A tryptophan, set in a loop just past a helix, was the landmark of this site on a polyketide cyclase from the Telluria group. The surface also offered hydrophobic helical side chains, a histidine and several arginines. The binder was a helical minibinder of 92 residues. Every structure and every effect on binding described here was computed, and none was measured.

Target sequence: MNIAQTERIIDADIAEVWEKVCFYEEVKGRPNWFLRWALPLPVRTVGDHKTVGTLCRCEYGDQQFILKRITRSSHNAALEFSVTQASEQFQRHLALLGGSIYLSRLPDGRTLVSMATSYAPKGADNMLRRFLVDQVIRSMHRFVMGDMANSIRHARKAQPANC

Starting binder: SLREKLAEVFLNYLDEIVEEEFEEFISLLIESSGFSEEQAEIFRRFLSSDSTEAIEEYKEELDEAFKDDEDEEVLEQKEFAFNAISIYKRER

Predicted starting complex, target first:
């Protein structure tokens, strides 16, 4: 079992970040250079991330998808899931097993986000292949975390009285 | 397009560890990155080098050639390419 992990600090309170983790439906923004050619881009997530046992569907371009079952949901702290099904492109080179999102409050009030994805390789498994696959997964993490940060900033601006 | 060919070569490499496909993948990556010609040429020399002992010398040369770059994406591309080539050479 291999694990790819990415951390990022988001300039927002932990409760704001947690709400985005539990309730993000559309992913918008500019993909990083690596994602623009490596994988279908995430589009949206459908489902309740707050209830353990719930199935959530992550939709991607080219009609690709991943079904996740929530296995842990600790308010302002942790979301964990297992992958119950993945569409063809995601199963071609590896078996996605599950993932996690952990939140930690920093002393300055910002939030540290740690995303991890677990997978099993299909076929050859050497250091170069692990590095390449790790980079693809971490690029996806960075894209999602960047979209979370942007979404929080836009929500702050979009709440004037005349919205 | 170059982007589509890069993706195809990368995915083929993930299925099979084939020396020629990795070198094609890296060559296409260098071409599609935001590198200057000087920067790209250093990576091409690094890729074609036969010596793992030269890795530190190429690291220093690349660090110098990229010292004034402020584009986070270009610096990410540099780090990716350097690490991928380094691992490739050590596994050979």
């Amino acid at each position: 079992m291999n694990i790819a992990q990415t951390e990022r600090i988001i300039d927002a309170d932990i409760a704001e970040v947690w709400e985005k983790v539990c309730f993000y439906e559309e992913v918008k923004g500019r993909p990083n250079w690596f994602l623009r050619w490596a994988l279908p881009l995430p589009v949206r997530t459908v489902g309740d991330h707050k209830t353990v046992g719930t199935l959530c569907r992550c939709e991607y371009g080219d009609q690709q998808f991943i079904l996740k079952r929530i296995t842990r949901s600790s308010h302002n702290a942790a979301l964990e899931f297992s992958v119950t099904q993945a569409s063809e492109q995601f199963q071609r080179h590896l078996a996605l097993l599950g993932g996690s999102i952990y939140l930690s409050r920093l002393p300055d009030g910002r939030t540290l986000v740690s995303m991890a994805t677990s997978y099993a390789p299909k076929g050859a498994d050497n250091m170069l292949r692990r590095f390449l696959v790790d980079q693809v997964i971490r690029s996806m993490h960075r894209f999602v975390m960047g979209d979370m940060a942007n979404s929080i900033r836009h929500a702050r601006k979009a709440q004037p009285a005349n919205c | 397009s170059l982007r589509e060919k890069l993706a195809e070569v990368f995915l083929n490499y993930l299925d099979e560890i084939v020396e020629e496909e990795f070198e094609e993948f890296i060559s296409l990556l260098i071409e599609s990155s935001g590198f200057s010609e000087e920067q790209a040429e250093i990576f091409r020399r690094f890729l074609s080098s036969d010596s793992t002992e030269a890795i530190e010398e190429y690291k220093e040369e690349l660090d110098e050639a990229f010292k004034d770059d402020e584009d986070e994406e270009v610096l990410e591309q540099k780090e990716f390419a350097f690490n991928a080539i380094s691992i490739y050479k050590r596994e050979r």

In the starting model, binder helix 1 ran from the target's Trp37 to its Arg92 and His93. Helix 2 touched target Trp33, Trp37 and Leu128, and helix 5 stretched from target Trp33 across Phe131 to Met127. Each step was made on the best design so far, called the reference, and compared with it.

The first swap, F10P, made predicted affinity fall sharply. Binder Phe10, in helix 1, had rested against target Trp37, Leu132 and Val136, and the variant could not be placed reliably on the target. Proline removes the aromatic ring and also disrupts a helix, so either effect could have been responsible.

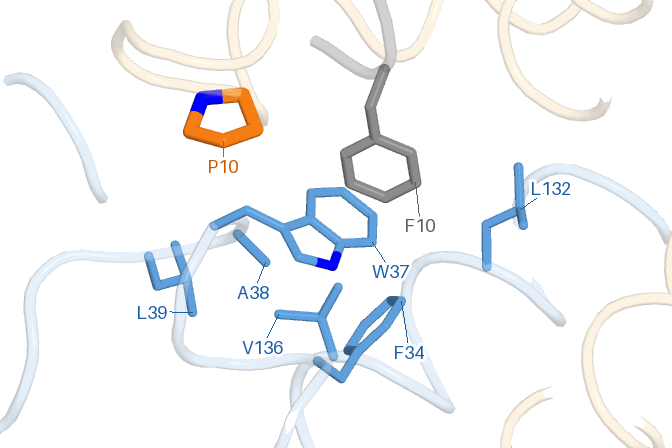
F10P laid onto the earlier pose, with the old side chain gray, the new one orange and target residues, including Trp37, Leu132 and Val136, blue. Each close-up shows one of several predicted models, with close polar atoms joined by dashes; the description keeps to bonds found in a majority of the models.

F22K was predicted to diminish binding greatly. Phe22 of binder helix 2 had covered target Leu128, and with lysine no dependable complex emerged. A charged group is a poor partner for leucine, and the ring may also have helped hold the binder's helices together.

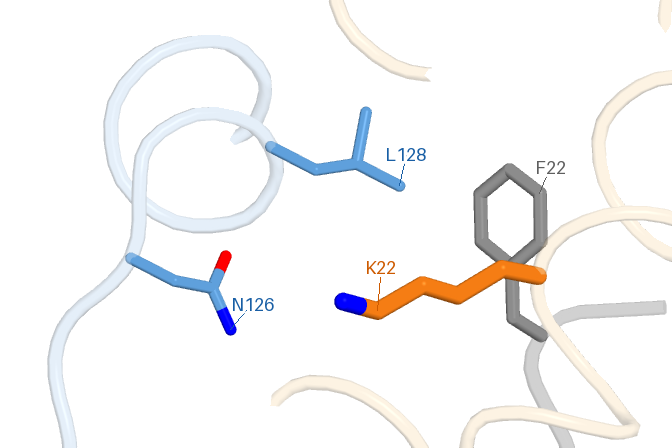
F22K beside target Asn126 and Leu128.

With F80N, computed binding went far down. Binder Phe80 had reached from helix 5 to target Trp33, Phe34, Phe131, Leu132 and Gln135, bridging two helical stretches. The variant's placement was uncertain, probably because a small polar amide could not fill that largely hydrophobic space.

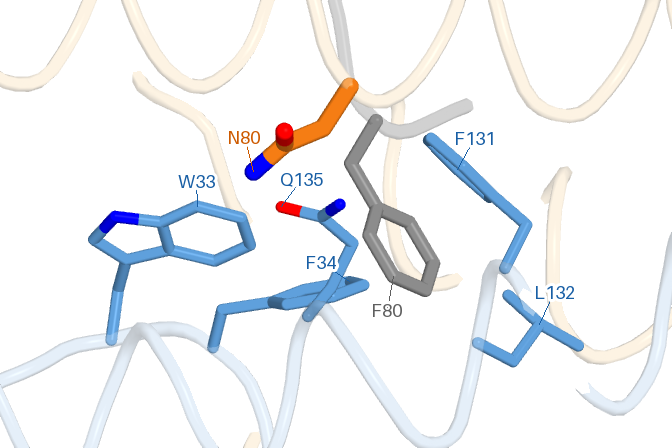
F80N among target Trp33, Phe34, Phe131, Leu132 and Gln135.

D15E+F25E was expected to be a much weaker binder. Binder Asp15 had formed a salt bridge with target Arg92 and a hydrogen bond with His93, while binder Phe25 had leaned on target Trp37. No trustworthy pose remained. Putting a charge in place of a ring beside tryptophan seemed the harsher change, but the swaps were not tested separately.

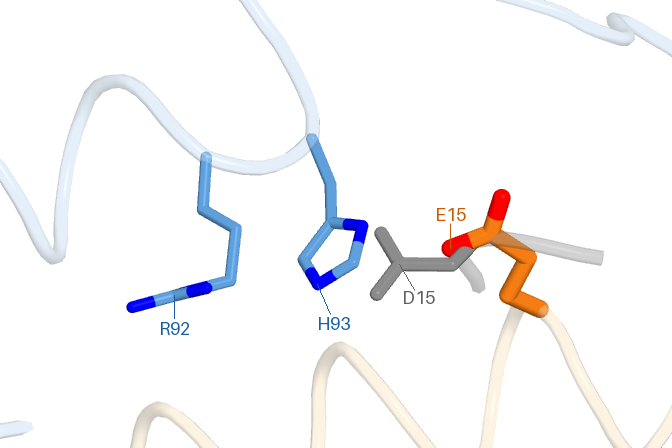
D15E with target Arg92 and His93.

A7L+L14W was expected to reduce affinity, which left the starting design as the reference. Binder Leu7 touched target Ala38 and Leu39, where alanine had touched Trp37. Binder Trp14 lay against target His93, Arg129 and Val133 but lacked leucine's backbone hydrogen bond to Arg129. Target Trp37 gained a contact with binder Ser32 and lost those with Phe10 and Phe25, suggesting that the added bulk disturbed the fit around it.

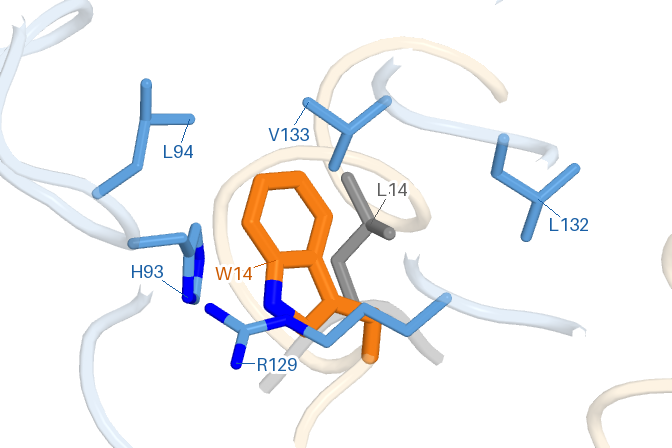
L14W near target His93, Arg129, Leu132 and Val133.

A7S made predicted affinity rise and became the reference. Binder Ala7 had simply rested on target Trp37, whereas serine formed a hydrogen bond to that residue's backbone. Loops often leave backbone groups available, and a small hydroxyl could plausibly use one without crowding the ring. Binder Leu14 also gained a contact with target Leu132, and binder Glu76 a hydrogen bond to target Trp33, although binder Glu73 lost its salt bridge to target Arg30.

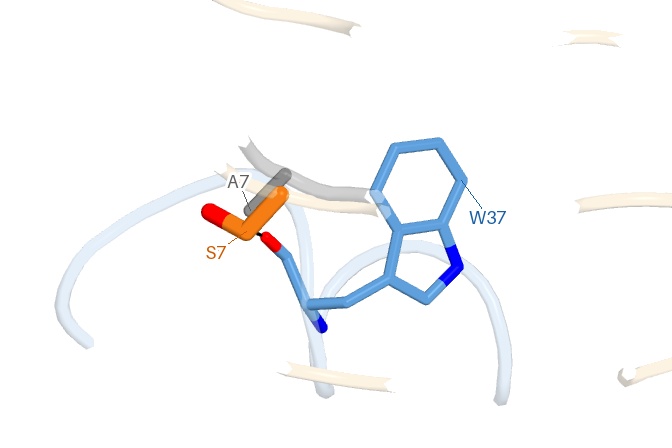
A7S next to target Trp37.

L11N+S86A was predicted to boost binding, and both swaps were carried forward. Binder Leu11 had only packed against target His93; asparagine kept that contact, added a hydrogen bond to it and touched Arg92. Binder Leu14 now reached target Val133 as well. Binder position 86 had no lasting contact before or after, so an amide suited to this polar patch was the likelier cause, though it was not isolated.

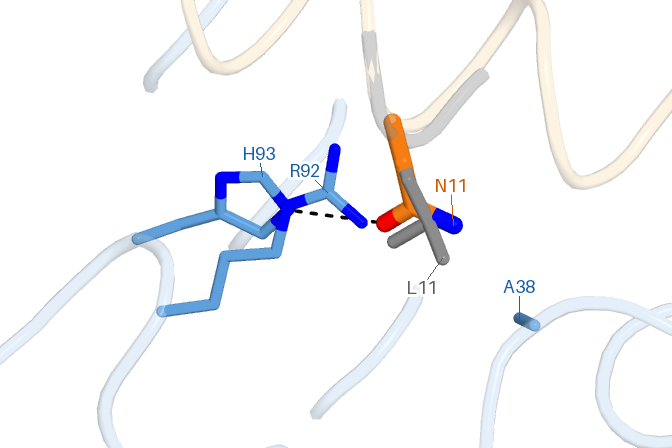
L11N with target Ala38, Arg92 and His93.

D63A left computed binding about level and was not kept. Position 63 lay in binder helix 4, where neither aspartate nor alanine engaged the target steadily.

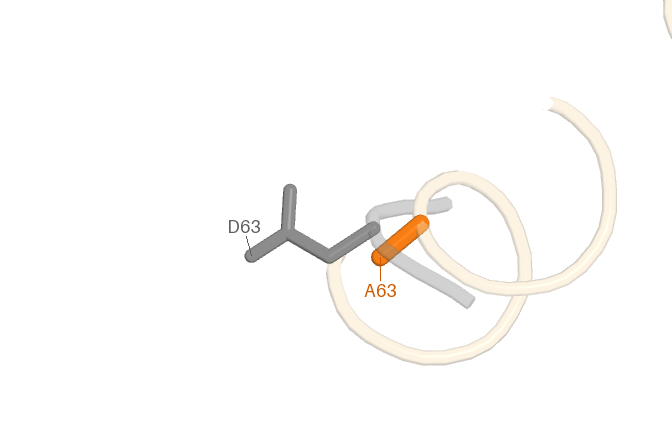
D63A, with no target residue near enough to draw.

R3L+L29Y was expected to enhance affinity, and the pair joined the reference. Binder Arg3 had lain against target Arg36 and Trp37, while leucine lay against Trp33 and Trp37. In helix 2, binder Leu29 had touched only target Trp33, while tyrosine hydrogen-bonded to it and packed against both tryptophans. Binder Ser32 also met target Trp33, which binder Phe80 no longer touched, and binder Glu76 gained a salt bridge to target Arg142. Better cover for the tryptophans and removal of a positive charge beside an arginine were both plausible reasons, and neither swap could be credited alone.

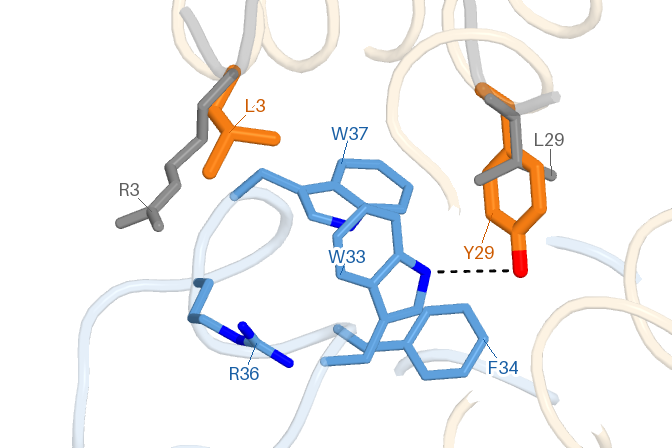
R3L+L29Y around target Trp33, Phe34, Arg36 and Trp37.

After K89I, predicted affinity was essentially unchanged, and the reference stood. Neither side chain at binder position 89 held a steady target contact. Binder Glu91 lost its hydrogen bonds to the backbone of target Met127 and Leu128, a hint that those bonds contributed little.

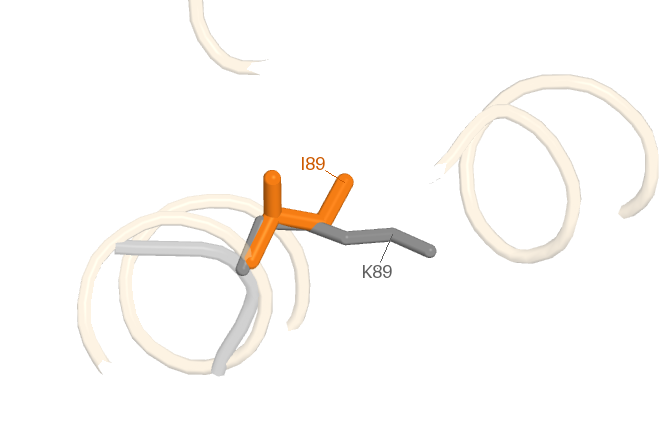
K89I, with no target residue within drawing range.

N11E+E91Q was expected to bind about as well as the reference and was set aside. Binder Glu11 traded the hydrogen bond to target His93 for a salt bridge with Arg92, perhaps an even exchange. Binder Gln91 kept the hydrogen bonds to the backbone of target Met127 and Leu128, which need no charge, while its packing moved from Met127 to Asn126. Binder Leu14 lost touch with target Leu132.

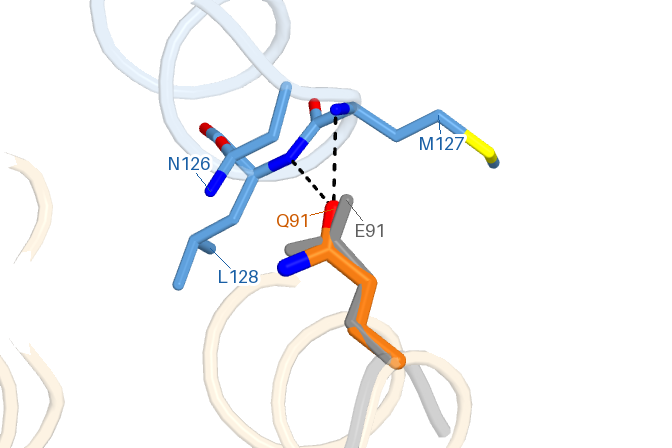
E91Q beside target Asn126, Met127 and Leu128.

Computed binding held roughly steady with L14I+E73V, so the reference stayed. Binder Ile14, similar to leucine in size, preserved its contacts and also packed against target Arg129. Binder Val73 gave up glutamate's salt bridge to target Arg36 and only grazed Trp33. Either that bridge mattered little or the two swaps offset each other.

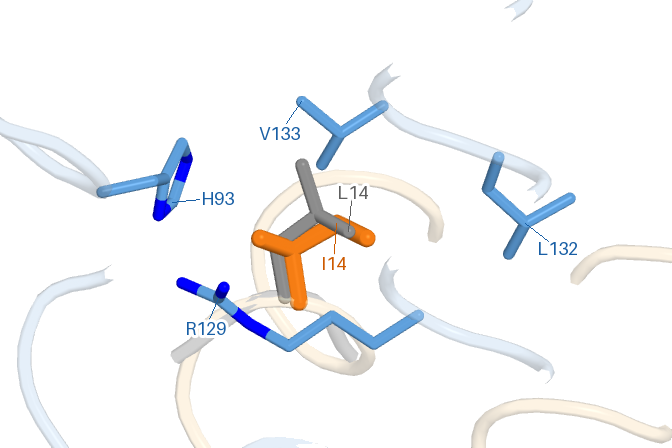
L14I among target His93, Arg129, Leu132 and Val133.

Predicted affinity fell steeply with L14N+F80Y. Binder Leu14 had nestled against target His93, Leu132 and Val133, and binder Phe80 against target Phe34, Phe131, Leu132 and Gln135. The variant had no convincing pose. Both swaps brought polar groups to mostly hydrophobic surroundings, where burial is costly, but their shares of the loss were unknown.

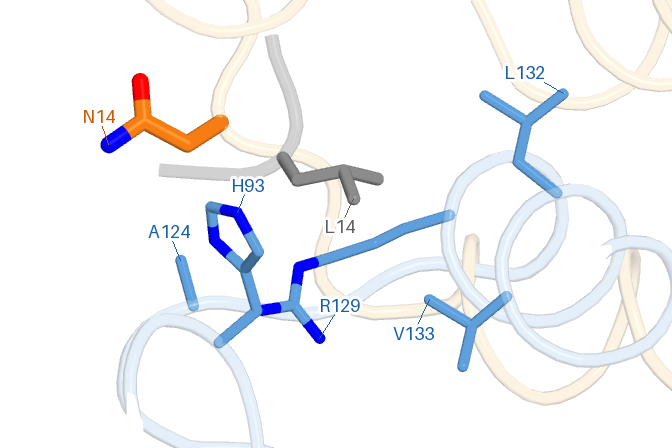
L14N laid onto the earlier pose, near target His93, Arg129, Leu132 and Val133.

F10I+Y88E was expected to reduce affinity severely. Binder Ile10 retained target Val136 but lost phenylalanine's contacts with Trp37 and Leu132. Binder Glu88 still touched target Leu128, now offering a charged side chain in place of a ring. The whole binder shifted, with its Leu3 and Leu6 leaving target Trp37 and its Leu3 moving to target Gln135 and Ser139. One or both aromatic residues apparently helped hold the original alignment.

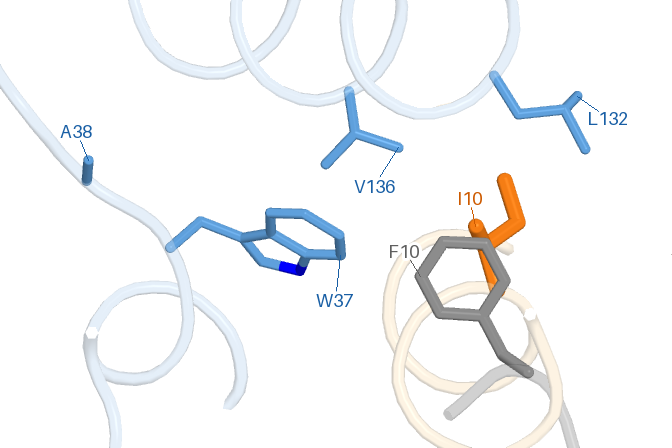
F10I with target Trp37, Ala38, Leu132 and Val136.

L14A+Y88Q sent computed binding far down. Alanine removed most of the binder side chain that had met target His93, Leu132 and Val133, and glutamine replaced the binder ring on target Leu128. No reliable arrangement was found. Lost hydrophobic packing was a reasonable explanation, though this step could not show which position mattered more.

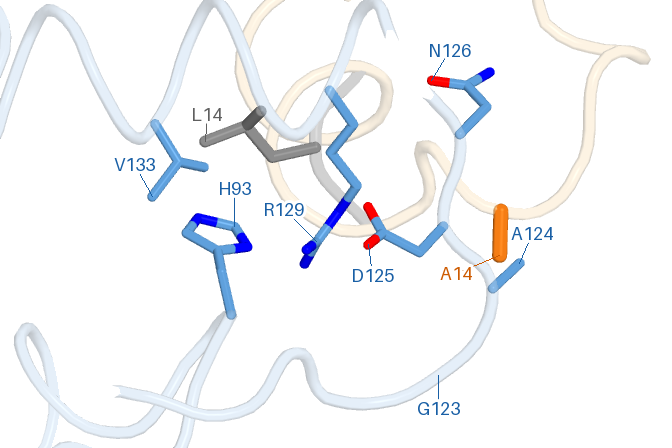
L14A laid onto the earlier pose, near target His93, Arg129 and Val133.

E91D made no appreciable difference to predicted affinity and was not adopted. The shorter binder Asp91 only brushed target Met127 and Leu128, without glutamate's hydrogen bonds to their backbone. As with K89I, those bonds appeared dispensable.

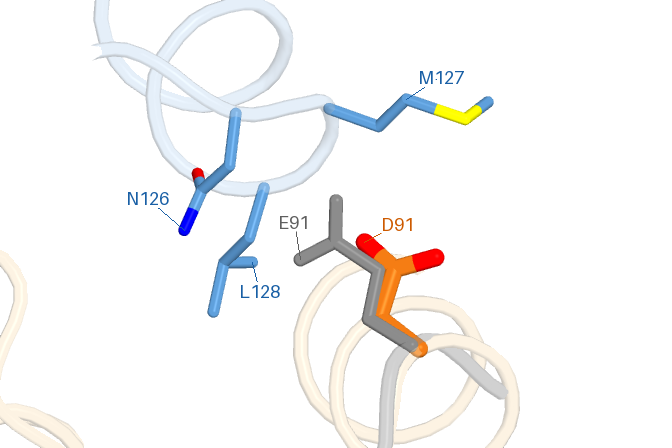
E91D beside target Asn126, Met127 and Leu128.

L14F+S33A was predicted to diminish binding. Binder Phe14 kept leucine's contacts and added packing on target Arg129, while binder loop position 33 scarcely met target Trp33 before or after. Despite new contacts with target Trp33 and Phe34, hydrogen bonds from binder Tyr13, Asp15 and Tyr29 to target Asn126, His93 and Trp33, respectively, disappeared. The larger ring may have displaced its neighbours, consistent with the step containing L14W, though neither aromatic swap was tried alone.

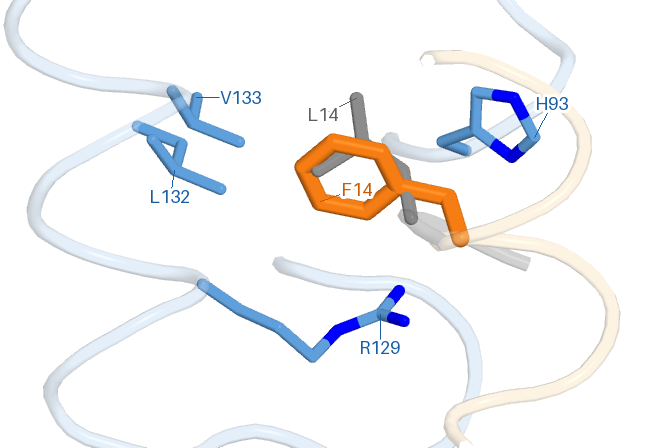
L14F among target His93, Arg129, Leu132 and Val133.

The best design overall was R3L+A7S+L11N+L29Y+S86A. It was expected to be a much stronger binder than the start, and its interface was modelled with confidence.

Final binder: SLLEKLSEVFNNYLDEIVEEEFEEFISLYIESSGFSEEQAEIFRRFLSSDSTEAIEEYKEELDEAFKDDEDEEVLEQKEFAFNAIAIYKRER

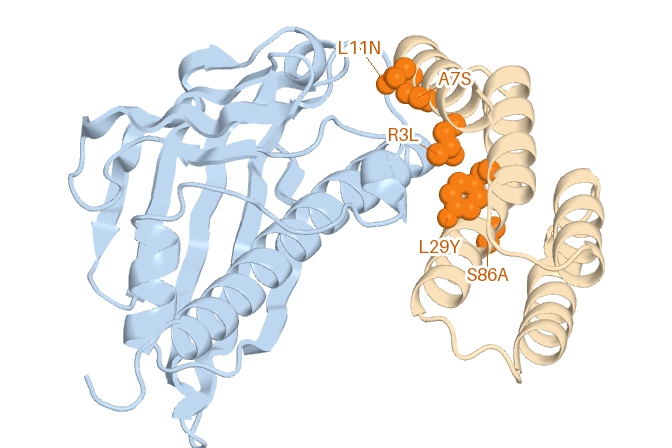
The final complex, with the target pale blue, the binder pale orange and side chains that differ from the start as orange spheres.

The predictions favored a binder with an aromatic core: Phe10 against target Trp37, Leu132 and Val136, Phe22 against target Leu128, and Phe80 between target Phe34 and Phe131. Single swaps supported each of these positions, while the case for binder Phe25 and Tyr88 rested on paired swaps. Around target Trp33 and Trp37, the models preferred a small hydrogen-bonding serine at binder position 7, plus leucine at 3 together with tyrosine at 29. Facing target Arg92 and His93, they favored a polar residue at binder position 11, with asparagine and glutamate faring similarly. Binder position 14 did best with a medium aliphatic side chain, leucine or isoleucine, although it was always changed alongside another position.

The predictions argued against proline in helix 1, polar or charged replacements for the interface aromatics and, more tentatively, bulky, tiny or polar residues at binder position 14. The swaps tried at binder positions 63, 73, 89 and 91 came with little change in computed binding, which made those the likeliest places to tolerate variation.